Designing a minibinder against a tRNA pseudouridine synthase

The target is a tRNA pseudouridine synthase from Polarella glacialis, or possibly one domain of it, and the binder is a helical protein of 63 residues.

Target sequence: MVTCWKRYVYRIPLCGDQGIDVLRSFCETATQVVGAGSSDRPLDITQMQAAAALLLGSHDFAGFQSRGGRQSTVRTLHRCEVLEEFPSVAIVMEADGFLMHMCRILAGTLLEVGAGLRRPEQVLRIFESGNRSEAGPTLAAAGLCLEHVEHEKKWSQQLSESISLEVTWPPLPDSAT

Starting binder: SILEELIEKAVEFYNTGASEDEMISLAIEFGKEINKEGMTEETAKKLNEFKEIYKEYKKKLAQ

In silico complex, binder last:
Amino acid sequence: MVTCWKRYVYRIPLCGDQGIDVLRSFCETATQVVGAGSSDRPLDITQMQAAAALLLGSHDFAGFQSRGGRQSTVRTLHRCEVLEEFPSVAIVMEADGFLMHMCRILAGTLLEVGAGLRRPEQVLRIFESGNRSEAGPTLAAAGLCLEHVEHEKKWSQQLSESISLEVTWPPLPDSAT
Amino acid sequence: SILEELIEKAVEFYNTGASEDEMISLAIEFGKEINKEGMTEETAKKLNEFKEIYKEYKKKLAQ
Repeated sequence: MVTCWKRYVYRIPLCGDQGIDVLRSFCETATQVVGAGSSDRPLDITQMQAAAALLLGSHDFAGFQSRGGRQSTVRTLHRCEVLEEFPSVAIVMEADGFLMHMCRILAGTLLEVGAGLRRPEQVLRIFESGNRSEAGPTLAAAGLCLEHVEHEKKWSQQLSESISLEVTWPPLPDSAT
Repeated sequence: SILEELIEKAVEFYNTGASEDEMISLAIEFGKEINKEGMTEETAKKLNEFKEIYKEYKKKLAQ
């Protein structure tokens, strides 16, 4: 039985300027230009949503991992949404698999976009370079929640004993058999 | 289809020199529709088309 895909959600608390304070705290573990202008602005959710749309699909995510391993770095991110869930922002990510720290790095990169430190289209350049130093900081593990794991269903021994009649139901998912 | 309409709008935005805010709003609409319909061979193909248009639009702005 093999895992088909997982859903992680990274939640960033919001309280006035707390989104900025969260970014500053996490970026102490990464190179960050704090003097790019003090920001009294809330996170730009619109910009974050645009970047999330550009992250969707099949890409080499090597730039969004902490350490390479033996496996391929190509993954398919089939859902990536930034939702306002007062008192937080939720970053929903679904993929066929995730690289080491990938969700936390994606969230950190999106947070930089929301803070005005990165333009949305720059995420596309990270795919091209594969360079971890061009991505955002690895946000703290405490913000990340594994919400769903989808497994391939075990095929039944009944496939060897009987074949379901040729009823295709429901029509929407026509997995005939 | 909705995705095809959004791609047509993206081409129009590229050709007419739409503002960055307009294109960002369109990218958000596109992403929402992909998230709603799910990733299939068809939606992935349209997503790639949209991304190529977006890249060309940003190149045009940089000039």

The site on the target spans a helix from Thr46 to Leu54, the loop and strand from Leu56 to His59, a strand from Leu77 to Glu81, and a mostly helical patch from Arg119 to Leu124. The binder meets it mainly with helices 2 and 3. All structures and outcomes here are computed, and none has been tested by experiment. Each variant is built on and compared with the current lead, initially the starting binder.

1. A44E and E49R alter two residues in binder helix 3, neither in steady contact with the target. Predicted affinity increases sharply, and the variant becomes the current lead. Glu44 hydrogen-bonds to target Ser58, including its backbone, while Arg49 makes no steady contact. A polar partner for Ser58 is a plausible explanation, although the two changes are not separated.

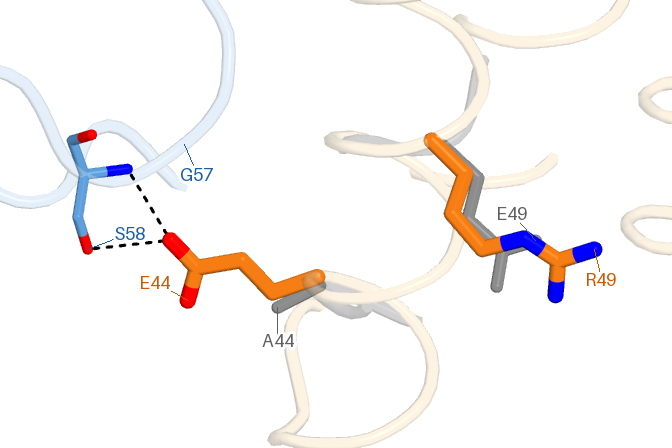
A44E and E49R with target Gly57 and Ser58, showing old side chains in gray, new ones in orange and target residues in blue. Only one of the repeated predictions is pictured each time, with dashes for its possible hydrogen bonds; only those that persist from model to model count as bonds in the text.

2. E8K and E12D in binder helix 1, and E41P early in helix 3, replace glutamates that have no steady target contact. The trio is predicted to improve binding and is carried forward. The new residues also stay clear of the target, so contacts do not explain the gain. Overall charge or the start of helix 3 might be involved.

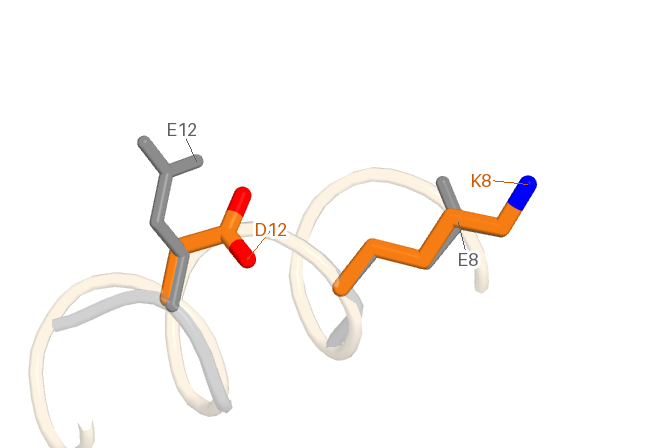
E8K and E12D, with no target residue near enough to be drawn.

3. E44Q removes the charge from the binder residue that hydrogen-bonds to target Ser58. Predicted affinity is essentially unchanged, and the lead stays. Gln44 keeps the backbone hydrogen bond and rests against target Gly57 and Ser58, suggesting that a negative charge is not required here.

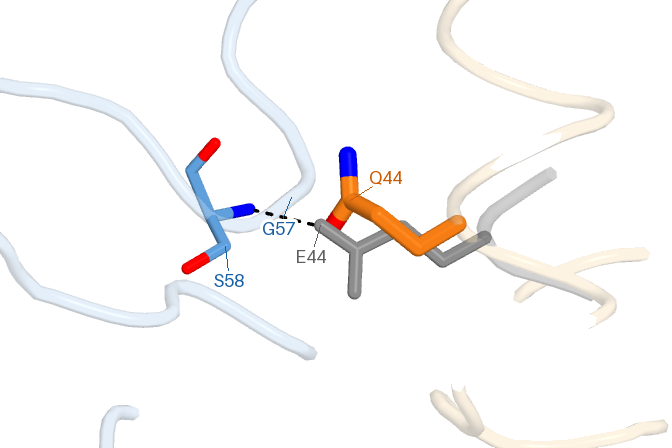
E44Q beside target Gly57 and Ser58.

4. E44F puts an aromatic ring in place of the same partner of target Ser58. This is predicted to weaken binding severely and is dropped. The binder adopts a different pose, with Phe44 against target Leu159 and Ile163. The ring cannot supply the side-chain hydrogen bonds and probably favors hydrophobic surface elsewhere.

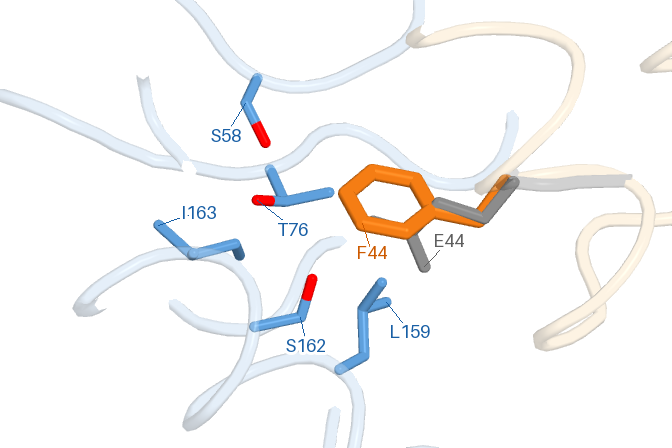
E44F, with the old binder laid onto the new pose, and target Ser58, Thr76, Leu159, Ser162 and Ile163.

5. I28A trims a residue in binder helix 2 that lies against target Thr46, Gln49 and Ala50. The variant outperforms the current lead in silico and replaces it. Ala28 touches only Gln49, but binder Ile24 now meets target Thr46 and Gln47, and binder Met39 reaches target Leu56. The smaller side chain may let the helices settle together more comfortably.

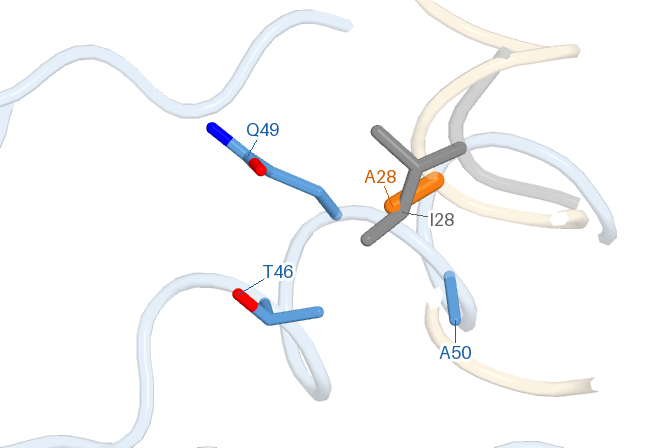
I28A facing target Thr46, Gln49 and Ala50.

6. I24Y enlarges the binder residue resting on target Thr46 and Gln47. Predicted binding holds level, so the change is not kept. Tyr24 contacts target Gln47, Ala50 and Pro120, and both it and binder Tyr54 hydrogen-bond to target Glu121. There seems to be room for a ring, but the extra contacts bring no clear benefit.

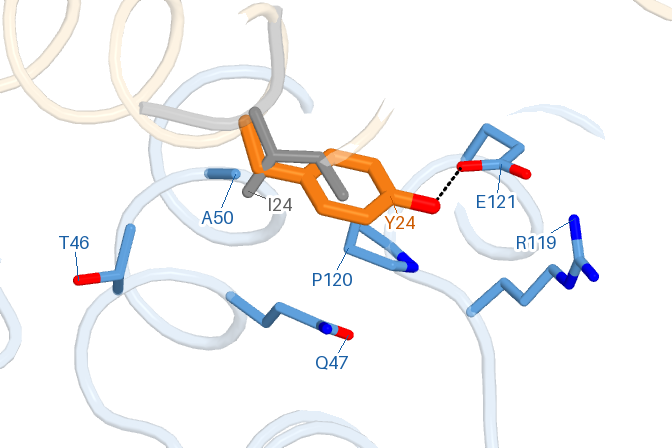
I24Y among target Thr46, Gln47, Ala50, Pro120 and Glu121.

7. S25T and N35L both fall in binder helix 2. Ser25 only grazes target Thr46, while Asn35 lies against target Arg79 and Glu81 and hydrogen-bonds to the Cys80 backbone. The pair performs much like the lead in silico and is set aside. Thr25 remains marginal, and Leu35 keeps the packing without the hydrogen bond, which therefore looks dispensable.

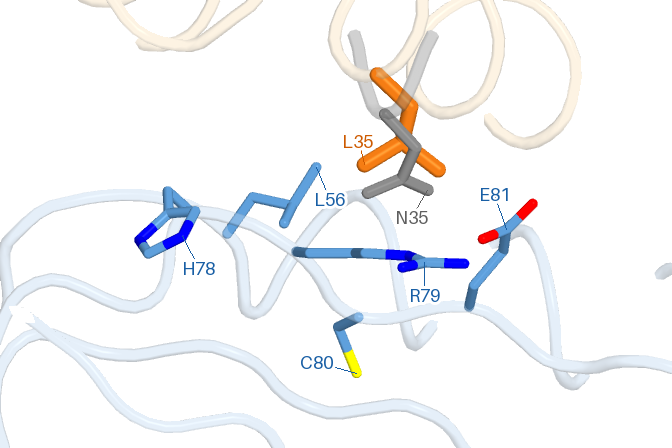
N35L alongside target Arg79, Cys80 and Glu81.

8. K32D reverses the charge of a residue in binder helix 2 that just brushes target Gln49. Predicted affinity scarcely moves, and the lead is retained. Asp32 sits near the likewise negative target Glu81 without an evident penalty, perhaps because water screens the charges.

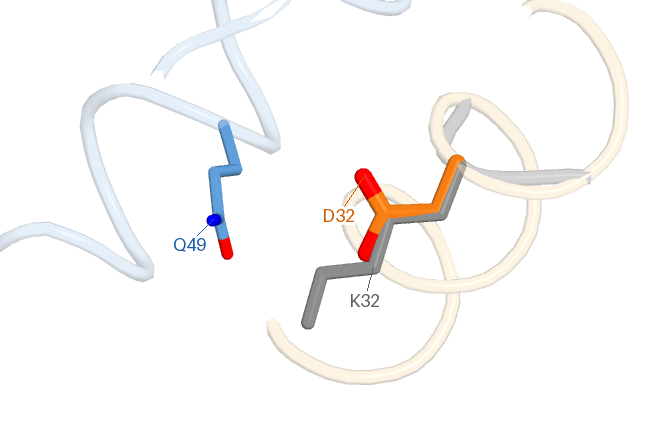
K32D near target Gln49.

9. I24L and A28Y change neighboring turns of binder helix 2, where Ile24 contacts target Thr46 and Gln47, and Ala28 contacts target Gln49. Predicted affinity is much lower, and both are discarded. Leu24 shifts to target Pro120, Tyr28 covers target Gln49 and Ala50, and binder Ala27 loses its contact with Ala50. Since position 24 accepts tyrosine, crowding at 28 is the likelier cause, though neither change is tested alone.

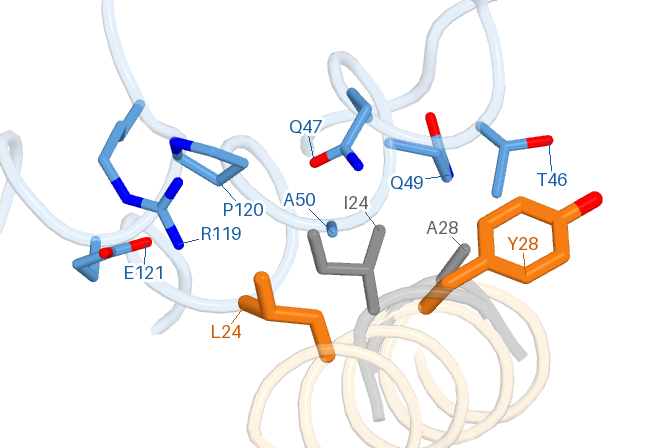
I24L and A28Y with target Thr46, Gln47, Gln49, Ala50 and Pro120.

10. L47K introduces a charge in binder helix 3, where the leucine leans on target Leu56. It is predicted to impair binding greatly and is rejected. Lys47 still touches Leu56 and hydrogen-bonds to its backbone and to target His59, while binder Lys51 loses its bonds to the target Leu54 and Leu56 backbone. The new hydrogen bonds probably cannot repay the cost of putting a charge into a hydrophobic contact.

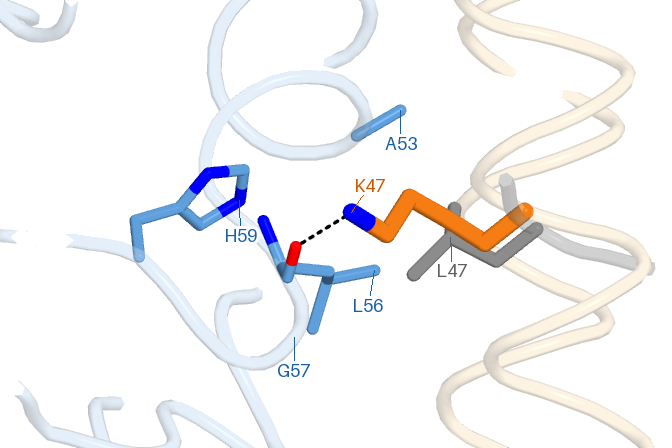
L47K beside target Leu56 and His59.

11. K51I replaces the binder lysine that packs against target Leu54 and hydrogen-bonds to His59 and the Leu54 and Leu56 backbone. Predicted affinity is about the same, and Lys51 stays. Ile51 only skims those residues and target Leu124. The lysine's bonds may barely offset the cost of shedding its water, so their loss alone is unlikely to explain variant 10.

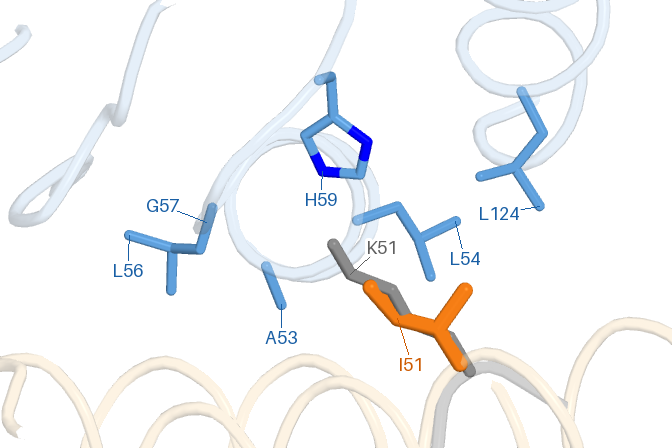
K51I with target Leu54, Leu56, His59 and Leu124.

12. A28I restores the original residue where binder Ala28 touches target Gln49, and Y54I replaces the helix 3 tyrosine lying on target Leu54. The variant badly underperforms in silico and is not adopted. No reliable pose emerges, so there are no contacts to interpret. Earlier leads docked with Ile28, which casts suspicion on Y54I or the combination.

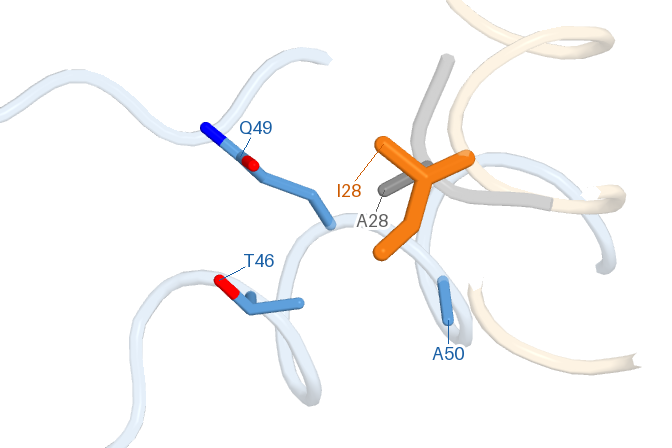
A28I with target Thr46, Gln49 and Ala50.

13. N35I swaps the binder asparagine that meets target Arg79, Glu81 and the Cys80 backbone for a branched hydrophobic residue. No real change in binding is predicted, and the lead stands. Like leucine, Ile35 packs against Arg79 and Glu81 without the hydrogen bond, so covering this strand may be enough.

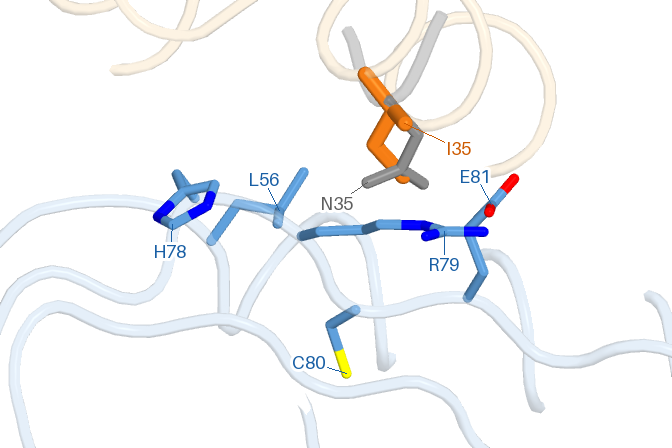
N35I against target Arg79, Cys80 and Glu81.

14. E20I and E44R replace two binder glutamates. Glu20, in helix 2, forms a salt bridge with target Arg119 and lies near target Glu121, while Glu44 hydrogen-bonds to target Ser58. Predicted affinity decreases steeply, and the pair is dropped. Ile20 hardly reaches Arg119, and Arg44 only brushes target Ser58 and Thr76. Polar contacts are lost at both ends of the interface, and this variant alone cannot apportion the cost.

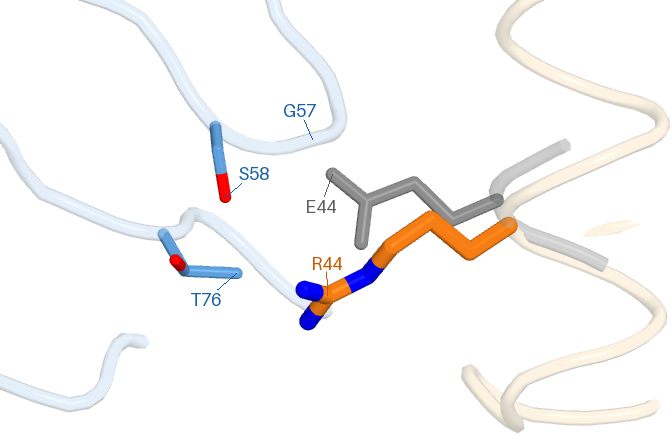
E44R near target Gly57, Ser58 and Thr76.

15. E20D shortens the binder's partner for target Arg119, and I24T shrinks its residue on target Thr46 and Gln47. Predicted binding is comparable, so the lead is unchanged. Asp20 preserves the salt bridge and Thr24 still touches Gln47, suggesting that a shorter acid serves at 20.

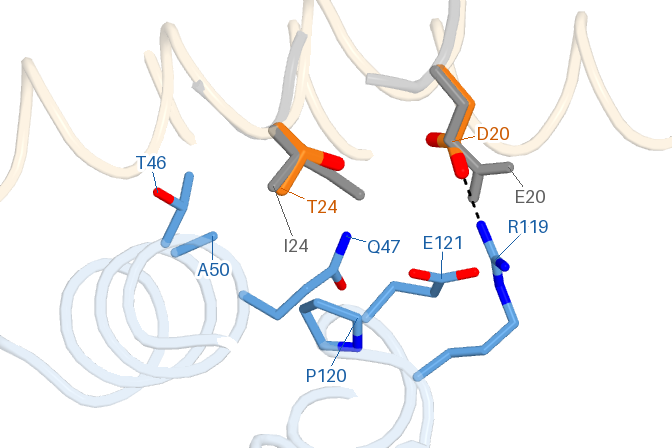
I24T and E20D with target Thr46, Gln47, Arg119 and Glu121.

16. E44R, now by itself, reverses the charge of the binder residue bonded to target Ser58. It matches the lead in silico and is not taken up. Here Arg44 hydrogen-bonds to Ser58, so polarity appears to matter more than charge. The loss in variant 14 thus points to E20I, alone or together with E44R.

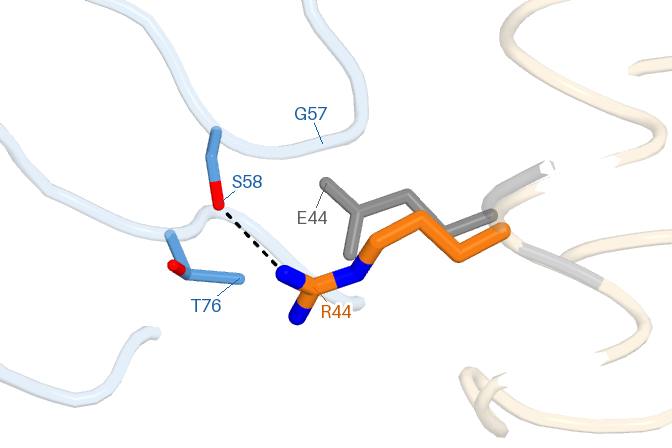
E44R with target Gly57, Ser58 and Thr76.

17. Y54Q exchanges the binder ring on target Leu54 for a flexible amide. Predicted affinity is lower, and the tyrosine is kept. Gln54 makes only glancing contact with Leu54. Together with variant 12, this suggests that the broad aromatic face covers the leucine in a way smaller side chains do not.

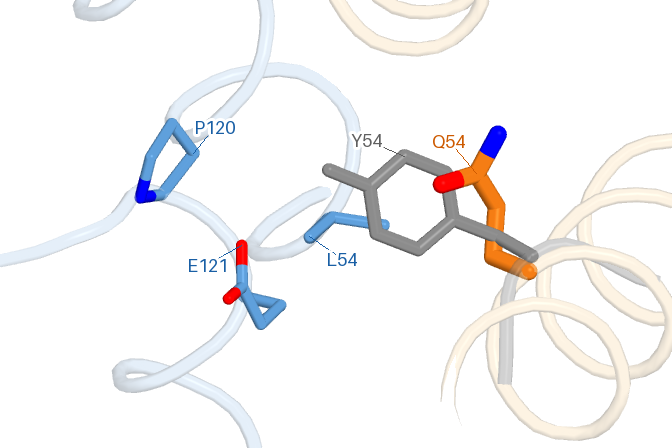
Y54Q near target Leu54, Pro120 and Glu121.

The best design overall is variant 5, carrying E8K, E12D, I28A, E41P, A44E and E49R. Its modelled interface is confident, and its predicted affinity is far higher than that of the start.

Final binder: SILEELIKKAVDFYNTGASEDEMISLAAEFGKEINKEGMTPETEKKLNRFKEIYKEYKKKLAQ

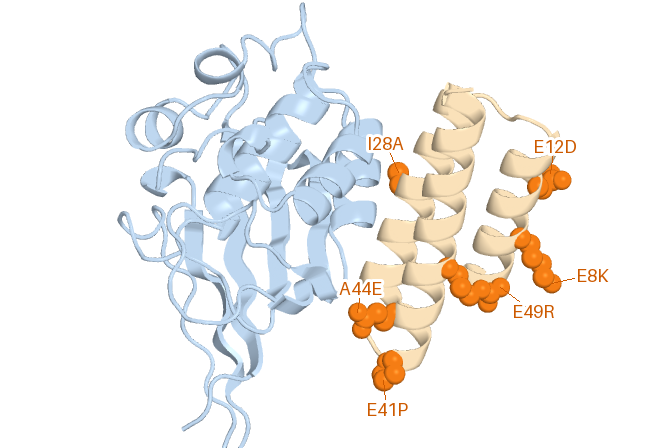
The final complex, with the target in pale blue, the binder in pale orange and side chains that differ from the start as orange spheres.

For this target, the predictions favor hydrophobic cover for its two leucines: binder Leu47 on target Leu56, accompanied by the untested Ile34 and Met39, and binder Tyr54 on target Leu54. They also favor a small residue at binder position 28, facing the target helix at Gln49, and a hydrogen-bonding side chain at 44 for target Ser58, whether glutamate, glutamine or arginine. An acid at binder position 20 for target Arg119 looks valuable, though it is never removed alone. Binder positions 24, 32, 35 and 51 tolerate quite different side chains, and added hydrogen bonds do not reliably help. The predictions argue against lysine at 47, phenylalanine at 44, loss of the ring at 54 and, less certainly, a large side chain at 28 or a hydrophobic one at 20.